Substitutions in a minibinder against Bordetella ansorpii EthD

The target was the EthD protein of Bordetella ansorpii.

Target sequence (possibly one domain of the protein): MIKHISLINRHQNESVADFRAYWLNVHSQLVKGALPGLRKYVANFPVDVSDSEPLASGRHLSCDAIVELHFDSLDALKAAIRSPDWQSEKRKASSARLMELSLNQYMIAEEVSISLDA

Starting minibinder sequence: QELFSAEDEENAARAFAEKALKLLAEDMDEEDYERFKEELKDASDEEALSILKELRRIFRPDEKSSEIFYRALGAAGRKFSVEVFEQLIDRLQ

Predicted structure:
């Protein structure tokens, strides 16, 4: 399983609620329809733990969301992003409306499941 | 950042083009910027869309330039309701 993982941020002066609403109600429909072979589509939103004890070593990741797009292979991912719908002006403009693209970071990752069995 | 007014929605294509052009200013030479700004000043709805299509051509020589254009378009689109933004993008295609 190959994942496209993106760290994304909302635009300056946009509320978290409006950012989530546009993504979940509008932008996600374009993404679902534009990526043939997409196996799973996940939005990860930060949970506010500022009043909690530290839950891990290090610093909190400072992005507004992490996006996961799952594919069977790197070749499947490459074919999906070449699709006309993914390359369309409508999808590109919608992505830029959702997030501050200049702040995007991404990786392509191989998923390796580690068994919890003894 | 000011919200888009109801009057601006009636002239949405020109207002959209003006906002997008302003966001593109840092990535174009000043002479081209001033020319497009002057052309937009009295542009009709259809002329404003035509100017956006010309800007698109200027920013399509490579992937990086194309990203700059769509980033400006998306940021400018936040000044409008989702419905108006989608209508403008559909007309631009």
């Amino acid at each position: 399983m190959i994942k496209h993982i993106s760290l994304i941020n909302r635009h300056q002066n946009e509320s978290v609620a409006d950012f989530r609403a546009y993504w979940l109600n509008v932008h996600s429909q374009l993404v679902k329809g534009a990526l043939p072979g997409l196996r799973k589509y996940v939005a990860n939103f930060p949970v506010d733990v500022s009043d909690s004890e530290p839950l891990a070593s290090g610093r909190h990741l400072s992005c507004d969301a992490i996006v996961e797009l799952h594919f069977d292979s790197l070749d499947a991912l490459k074919a999906a992003i070449r699709s006309p719908d993914w390359q369309s002006e409508k999808r590109k403009a919608s992505s830029a409306r959702l997030m501050e693209l200049s702040l995007n970071q991404y990786m392509i990752a191989e998923e390796v499941s580690i068994s919890l069995d003894a | 950042q000011e919200l888009f007014s109801a009057e601006d929605e009636e002239n949405a294509a020109r207002a959209f083009a003006e906002k997008a052009l302003k966001l593109l200013a840092e990535d174009m030479d000043e002479e081209d910027y001033e020319r497009f700004k002057e052309e937009l000043k009295d542009a009709s709805d259809e002329e404003a869309l035509s100017i956006l299509k010309e800007l698109r051509r200027i920013f399509r020589p490579d992937e990086k330039s194309s990203e700059i254009f769509y980033r400006a378009l998306g940021a400018a689109g936040r000044k409008f309701s989702v419905e108006v933004f989608e209508q403008l993008i559909d007309r631009l295609q």

Every structure described here, and every gain, loss or lack of change in binding, was a computational estimate and not a measurement.

Mutant 1. With Y70H, predicted binding went down relative to the parent, meaning the best design so far, here the starting one. Y70, on the binder's fourth helix, had rested against target E89 and K92, whereas the histidine mutant could not be placed on the target with confidence. The smaller, more polar ring probably covered the hydrocarbon stems of those charged residues less well. The tyrosine stayed.

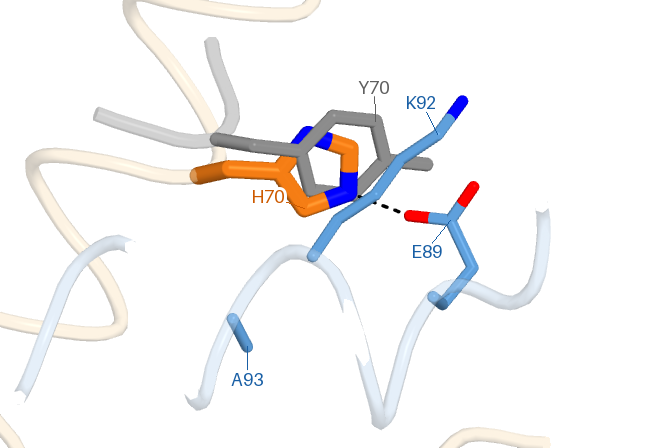
Y70H beside target E89, K92 and A93, with the old side chain in gray, the new one in orange and target residues in blue. These views use one predicted model apiece and draw its polar contacts as dashes; only those that persist from model to model count as bonds in the text.

Mutant 2. The mutant combining R71G and R78F showed reduced predicted binding and was dropped. Both arginines belonged to helix 4, where R71 had touched target S102 and R78 had lain against target H11, E14 and R97. The mutant's binding geometry was uncertain. Glycine may have loosened the helix, or phenylalanine may have suited a polar patch poorly, but the two effects could not be separated.

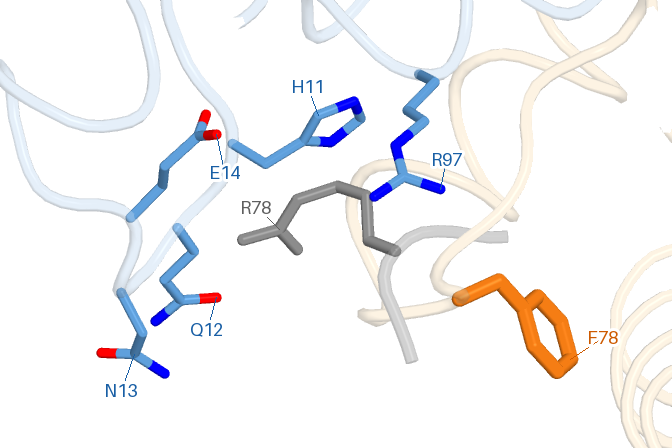
R78F near target H11, Q12, N13, E14 and R97, with the mutant laid onto the parent's pose.

Mutant 3. V82E left the binder's modelled hold on the target looser than the parent's. V82, early in helix 5, had nestled against target Y22 and V26, and no dependable arrangement emerged with glutamate there. Pressing a carboxylate against an aromatic ring and a valine would strip it of water with little in return, a likely reason for the loss. The substitution was discarded.

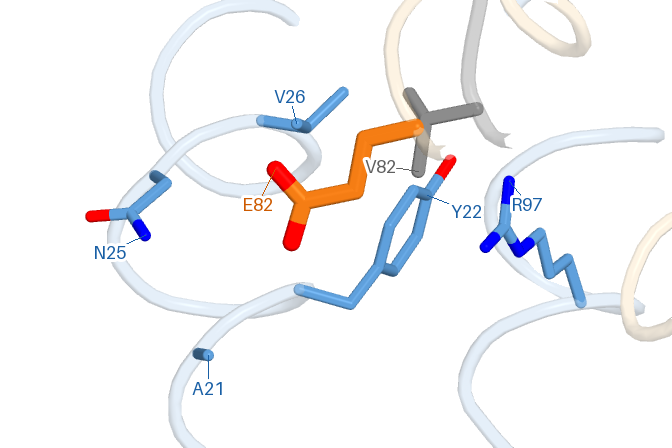
V82E among target A21, Y22, N25, V26 and R97.

Mutant 4. When R71K and L92F were made together, predicted recognition of the target deteriorated. In the parent, R71 had met target S102, while the binder's L92, on helix 5, had only grazed target E89. The mutant had no reliable docking position. Lysine kept the charge but lost the broad guanidinium group, and phenylalanine added bulk at the interface edge. Either could have been responsible, and neither was kept.

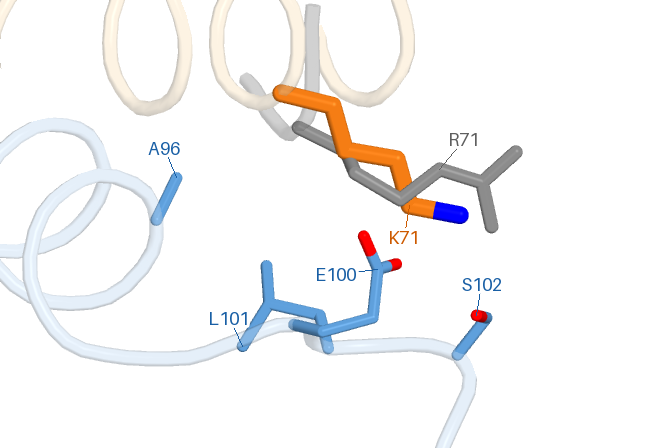
R71K near target A96, E100, L101 and S102.

Mutant 5. Predicted binding after E39R and V82P was stronger, and this mutant became the parent. Position 39, on helix 2, made no sustained contact with the target as either residue. P82 met target Y22 and V26 just as valine had. Elsewhere, the binder's Y70 gained a hydrogen bond to target E89, and its R78 lost contact with target R97. Proline is compact, nonpolar and often comfortable in the first turn of a helix, so it may have stiffened this contact, although this mutant alone could not apportion the credit.

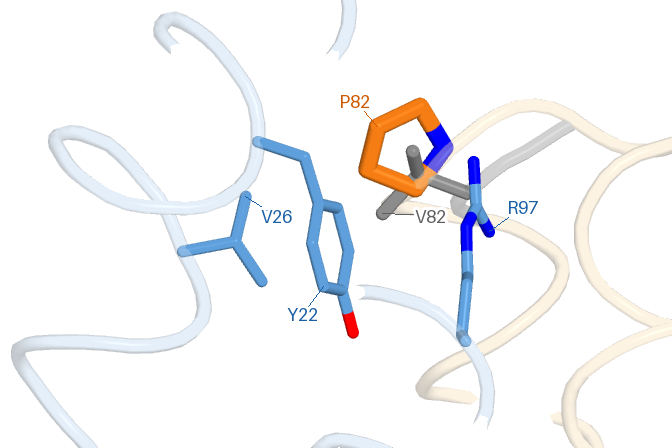
V82P beside target Y22, V26 and R97.

Mutant 6. With E86L, predicted binding went up sharply. E86, on helix 5, had both leaned on target K90 and formed a salt bridge with it. Leucine gave up the bridge but kept the contact, and the binder's R78 regained its contact with target R97. An exposed salt bridge often contributes little because water competes for both partners, so covering the lysine's hydrocarbon stem with a nonpolar group was plausibly worth more. L86 was carried forward alongside R39 and P82.

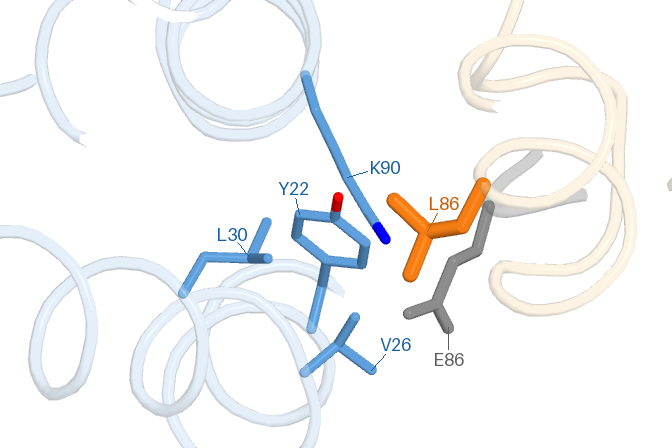
E86L with target Y22, V26, L30 and K90.

Mutant 7. The F80K mutant showed greatly reduced predicted binding and was set aside. F80, in the loop between helices 4 and 5, had hydrogen-bonded through its backbone to target R97, and the lysine mutant could not be positioned reliably. Since lysine has the same backbone atoms, the ring may have been needed to hold the loop in shape. A new positive charge near the target's arginine could also have hurt.

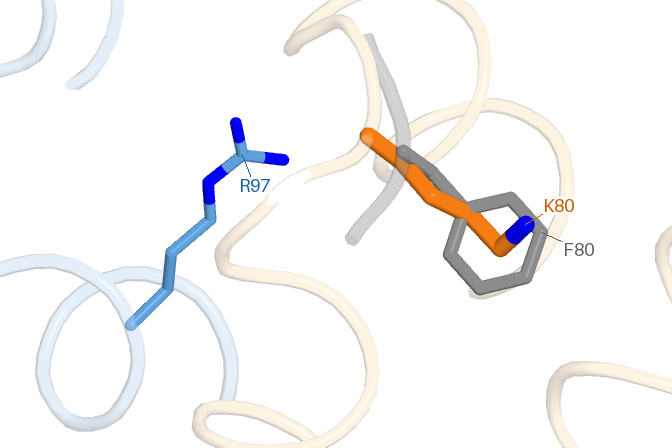
F80K and target R97, with the mutant superimposed on the parent's pose.

Mutant 8. L73R left the modelled hold on the target far looser. L73, on helix 4, had made only glancing contact with target A93, and with arginine the complex no longer took a well-defined form. A slight contact evidently did not mean spare room. A long, charged side chain facing an alanine would probably have been cramped and poorly solvated, and might have disturbed the binder's own core. Leucine was retained.

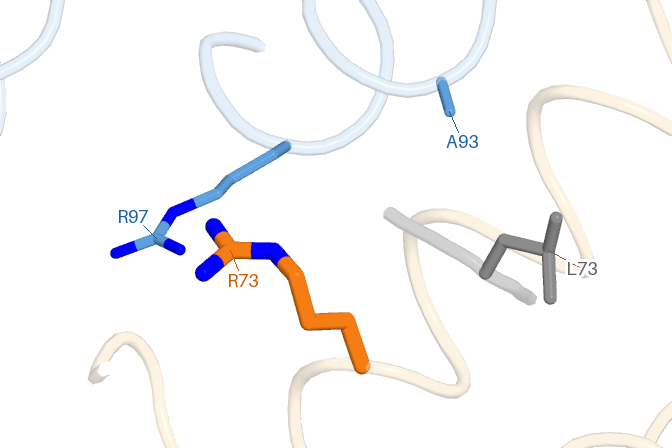
L73R near target A93 and R97, with the mutant laid onto the parent's pose.

Mutant 9. When Y70M was made, predicted recognition continued essentially unaltered. Methionine lost the tyrosine's hydrogen bond to target E89 but still lay against target E89 and K92. Taken with the poorer histidine result in the starting design, this suggested that nonpolar bulk mattered more here than the hydrogen bond or an aromatic ring. The parent kept Y70.

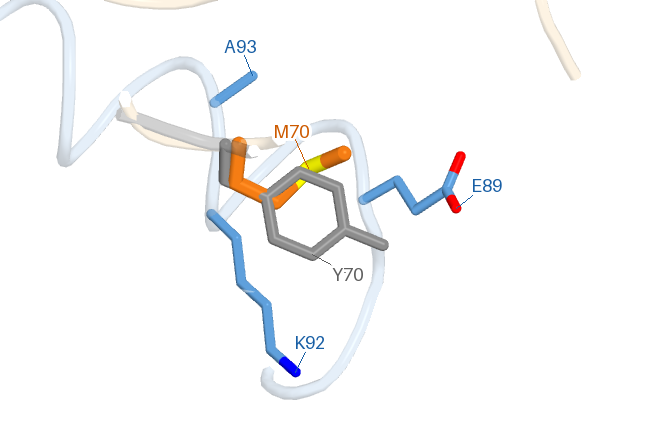
Y70M beside target E89, K92 and A93.

Mutant 10. Predicted binding after G74W and R78L was much weaker, and the pair was rejected. On helix 4, G74 had skimmed target A93, A96 and R97, while R78 had rested on target H11 and R97. No trustworthy placement was found for the mutant. Tryptophan may have overfilled a narrow gap, and leucine lacked the arginine's reach and polar tip, but their shares of the loss could not be told apart here.

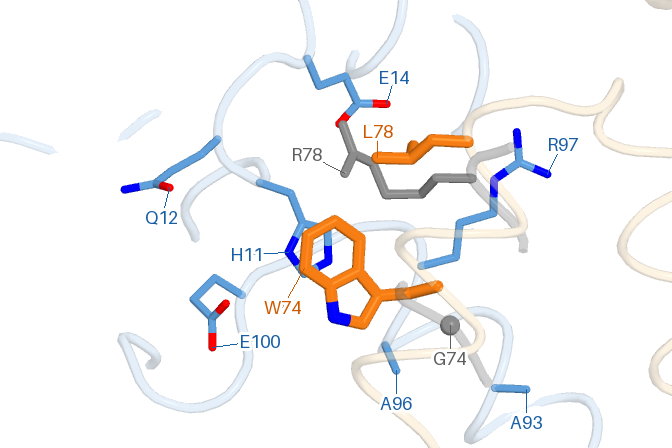
G74W and R78L with target H11, Q12, E14, A93, A96, R97 and E100.

Mutant 11. With the reversion P82V, predicted binding went down. Valine still touched target Y22 and V26, but the binder's L86, one turn along helix 5, lost its contact with target K90. Because R39 remained in place, this mutant isolated a benefit of the proline, which perhaps lay in setting the position of the helix. P82 stayed, and the separate worth of E39R remained unknown.

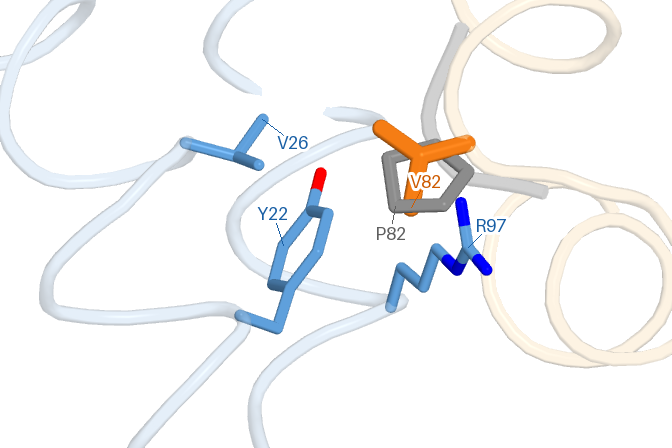
P82V beside target Y22, V26 and R97.

Mutant 12. The mutant carrying G74W alone showed greatly reduced predicted binding. The glycine's light contacts with target A93, A96 and R97 again gave way to an ill-defined complex, most likely because the helices approached too closely to admit an indole ring. G74W was thus sufficient for a loss like that of mutant 10, which left the effect of R78L unresolved. Glycine was kept.

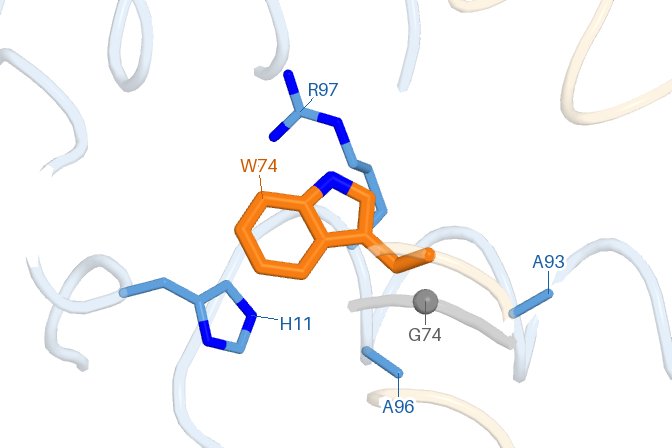
G74W among target H11, A93, A96 and R97.

Mutant 13. G77D left the predicted hold on the target much looser than the parent's and was not adopted. G77, near the end of helix 4, had made a backbone hydrogen bond to target R97, whereas the mutant's placement was unreliable. Any attraction between aspartate and that arginine failed to compensate. Glycine may have allowed tight packing or a backbone turn within the binder that aspartate could not.

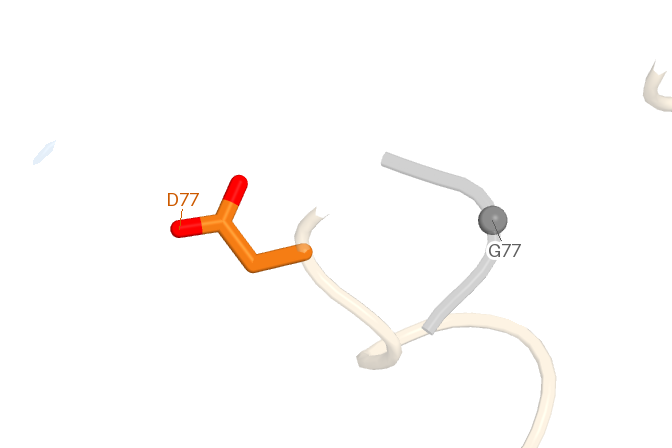
G77D with the mutant laid onto the parent's pose, and no target residue close enough to be drawn.

Mutant 14. When P82Q was made, predicted recognition deteriorated severely. Proline had sat against target Y22 and V26, and glutamine produced no convincing complex. As glutamine is uncharged, the earlier loss with glutamate was probably not a matter of charge alone. All the residues tried here fitted a preference for a compact, nonpolar side chain over a longer polar one. The proline remained.

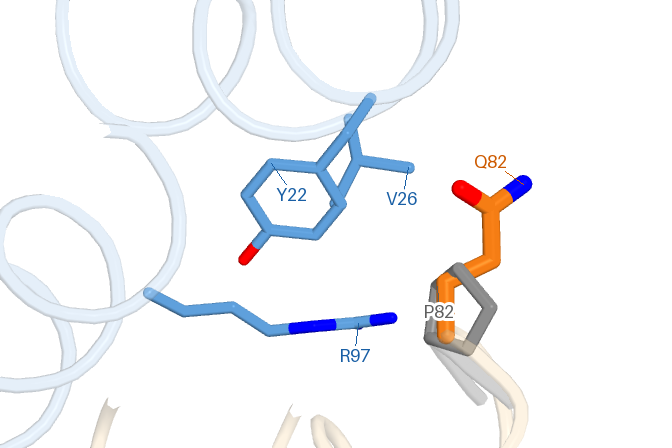
P82Q beside target Y22, V26 and R97.

Mutant 15. Predicted binding after Y70F was about the same. Removing the hydroxyl removed the hydrogen bond to target E89, while the ring stayed against target E89 and K92. This was a cleaner test than methionine and likewise implied that the hydrogen bond added little. With no gain to carry forward, the parent was unchanged.

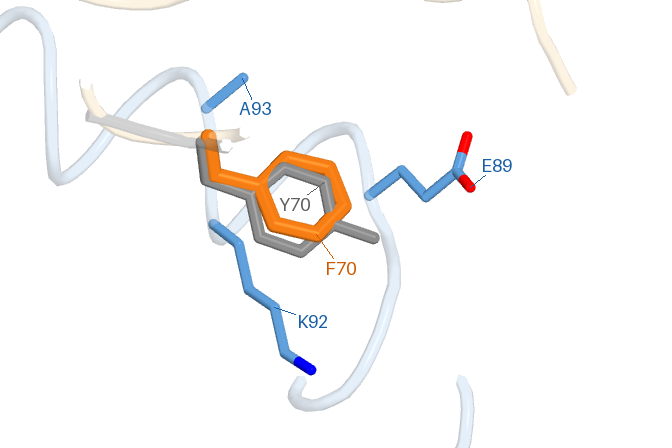
Y70F beside target E89, K92 and A93.

Mutant 16. With I89L, predicted binding went up, and the mutant became the parent. The binder's L89, on helix 5, touched target K90 and A93 as isoleucine had, but the surrounding contacts shifted. Binder F69 and L73 came to rest on target E89, while R56 and Y70 lost their packing against it, with R56 keeping its salt bridge. Binder L86 lost contact with target K90. Leucine's different branching and greater helix propensity may have let the helices settle into a better overall fit.

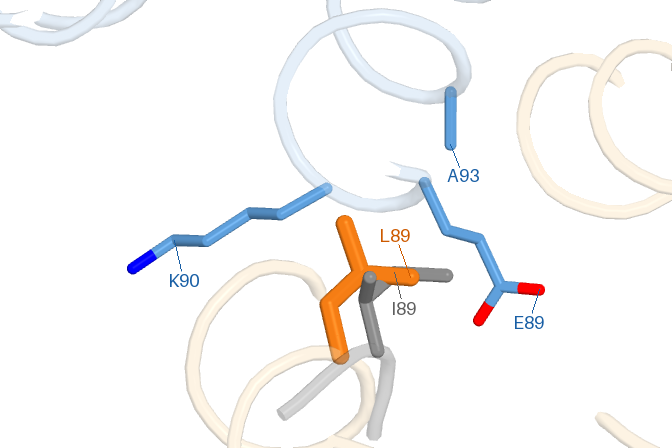
I89L with target E89, K90 and A93.

Mutant 17. The F59M mutant showed greatly reduced predicted binding and was discarded. Position 59, on helix 3, had no lasting contact with the target before or after, so the contacts did not explain the result. The phenylalanine may have supported the binder's fold in a way that the slimmer, more flexible methionine could not.

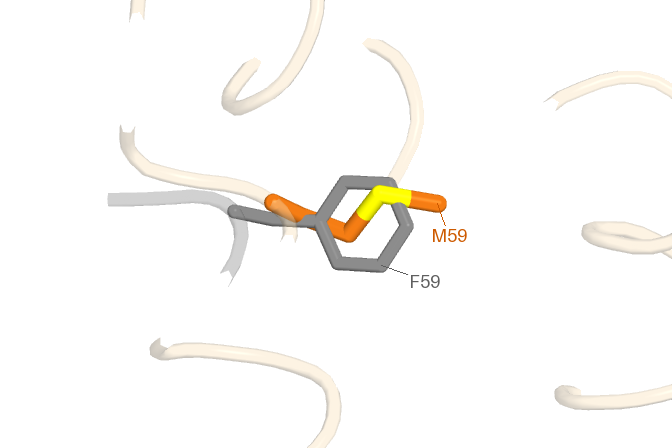
F59M, with no target residue near enough to be drawn.

Mutant 18. R56V left the modelled hold on the target far looser. R56, on helix 3, had formed a salt bridge with target E89, which the short valine only brushed. Binder F69 and L73 also lost their contacts with that glutamate. The arginine probably both balanced its charge and held it where those nonpolar residues could cover it, making this bridge more valuable than the one surrendered at position 86. R56 was retained.

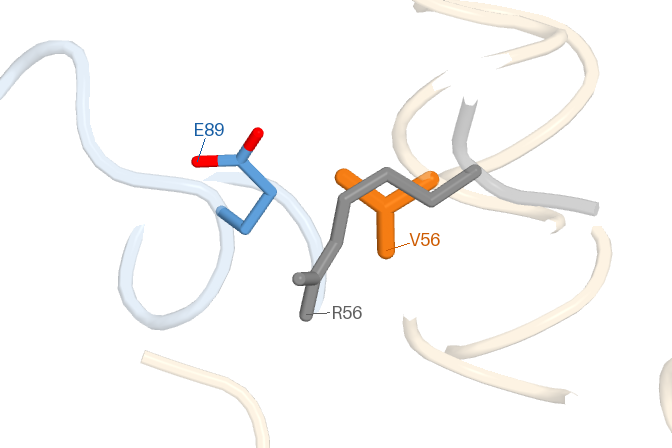
R56V and target E89.

Mutant 19. When S81E was made, predicted recognition continued more or less unaltered. In the loop before helix 5, serine and glutamate alike made only marginal contact with target R97. No salt bridge appeared despite the opposite charges, perhaps because the glutamate stayed largely in solvent. The substitution was not carried forward.

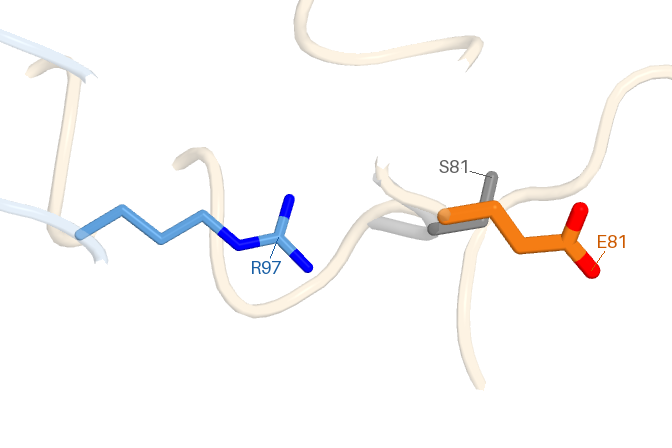
S81E near target R97.

The best design overall was mutant 16, which carried E39R, V82P, E86L and I89L. It was predicted to bind far better than the starting design, and its interface was modelled with confidence.

Final minibinder sequence: QELFSAEDEENAARAFAEKALKLLAEDMDEEDYERFKERLKDASDEEALSILKELRRIFRPDEKSSEIFYRALGAAGRKFSPEVFLQLLDRLQ

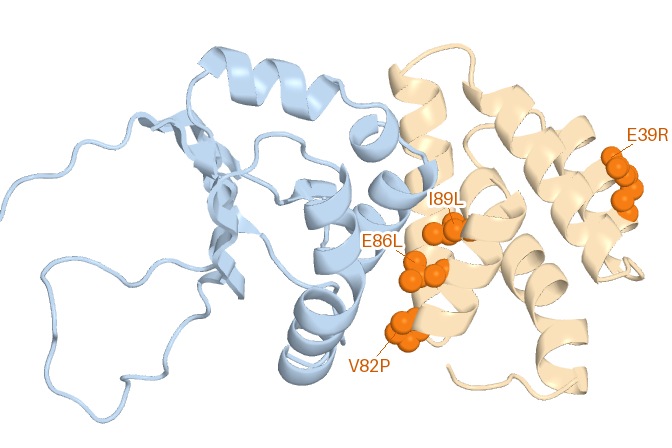
The final complex, with the target in pale blue, the binder in pale orange and the side chains that differ from the start as orange spheres.

The predictions favored a binder that covered the target's helical surface from E89 to R97 with nonpolar side chains and secured it with a few polar contacts. At target E89, they favored a salt bridge from binder R56, with F69 and L73 alongside. Binder position 70, against target K92 and A93, appeared to need nonpolar bulk, with tyrosine, phenylalanine and methionine about equal. Target R97 was held by backbone hydrogen bonds from binder G77 and F80 and by contacts from R78 and F85. Binder R71 met target L101, R78 also reached target H11, and D90 formed a salt bridge with target K90, though none of these three binder residues was tested alone.

On helix 5, the predictions favored proline at 82 against target Y22 and V26, leucine at 86, which ended up against target V26, and leucine at 89 against target K90 and A93. They disfavored long polar residues at binder position 82, histidine at 70, bulk at 74, charged replacements at 73, 77 and 80, and trading R56 for a short nonpolar residue. They also favored leaving binder F59 alone, even though it made no steady contact with the target.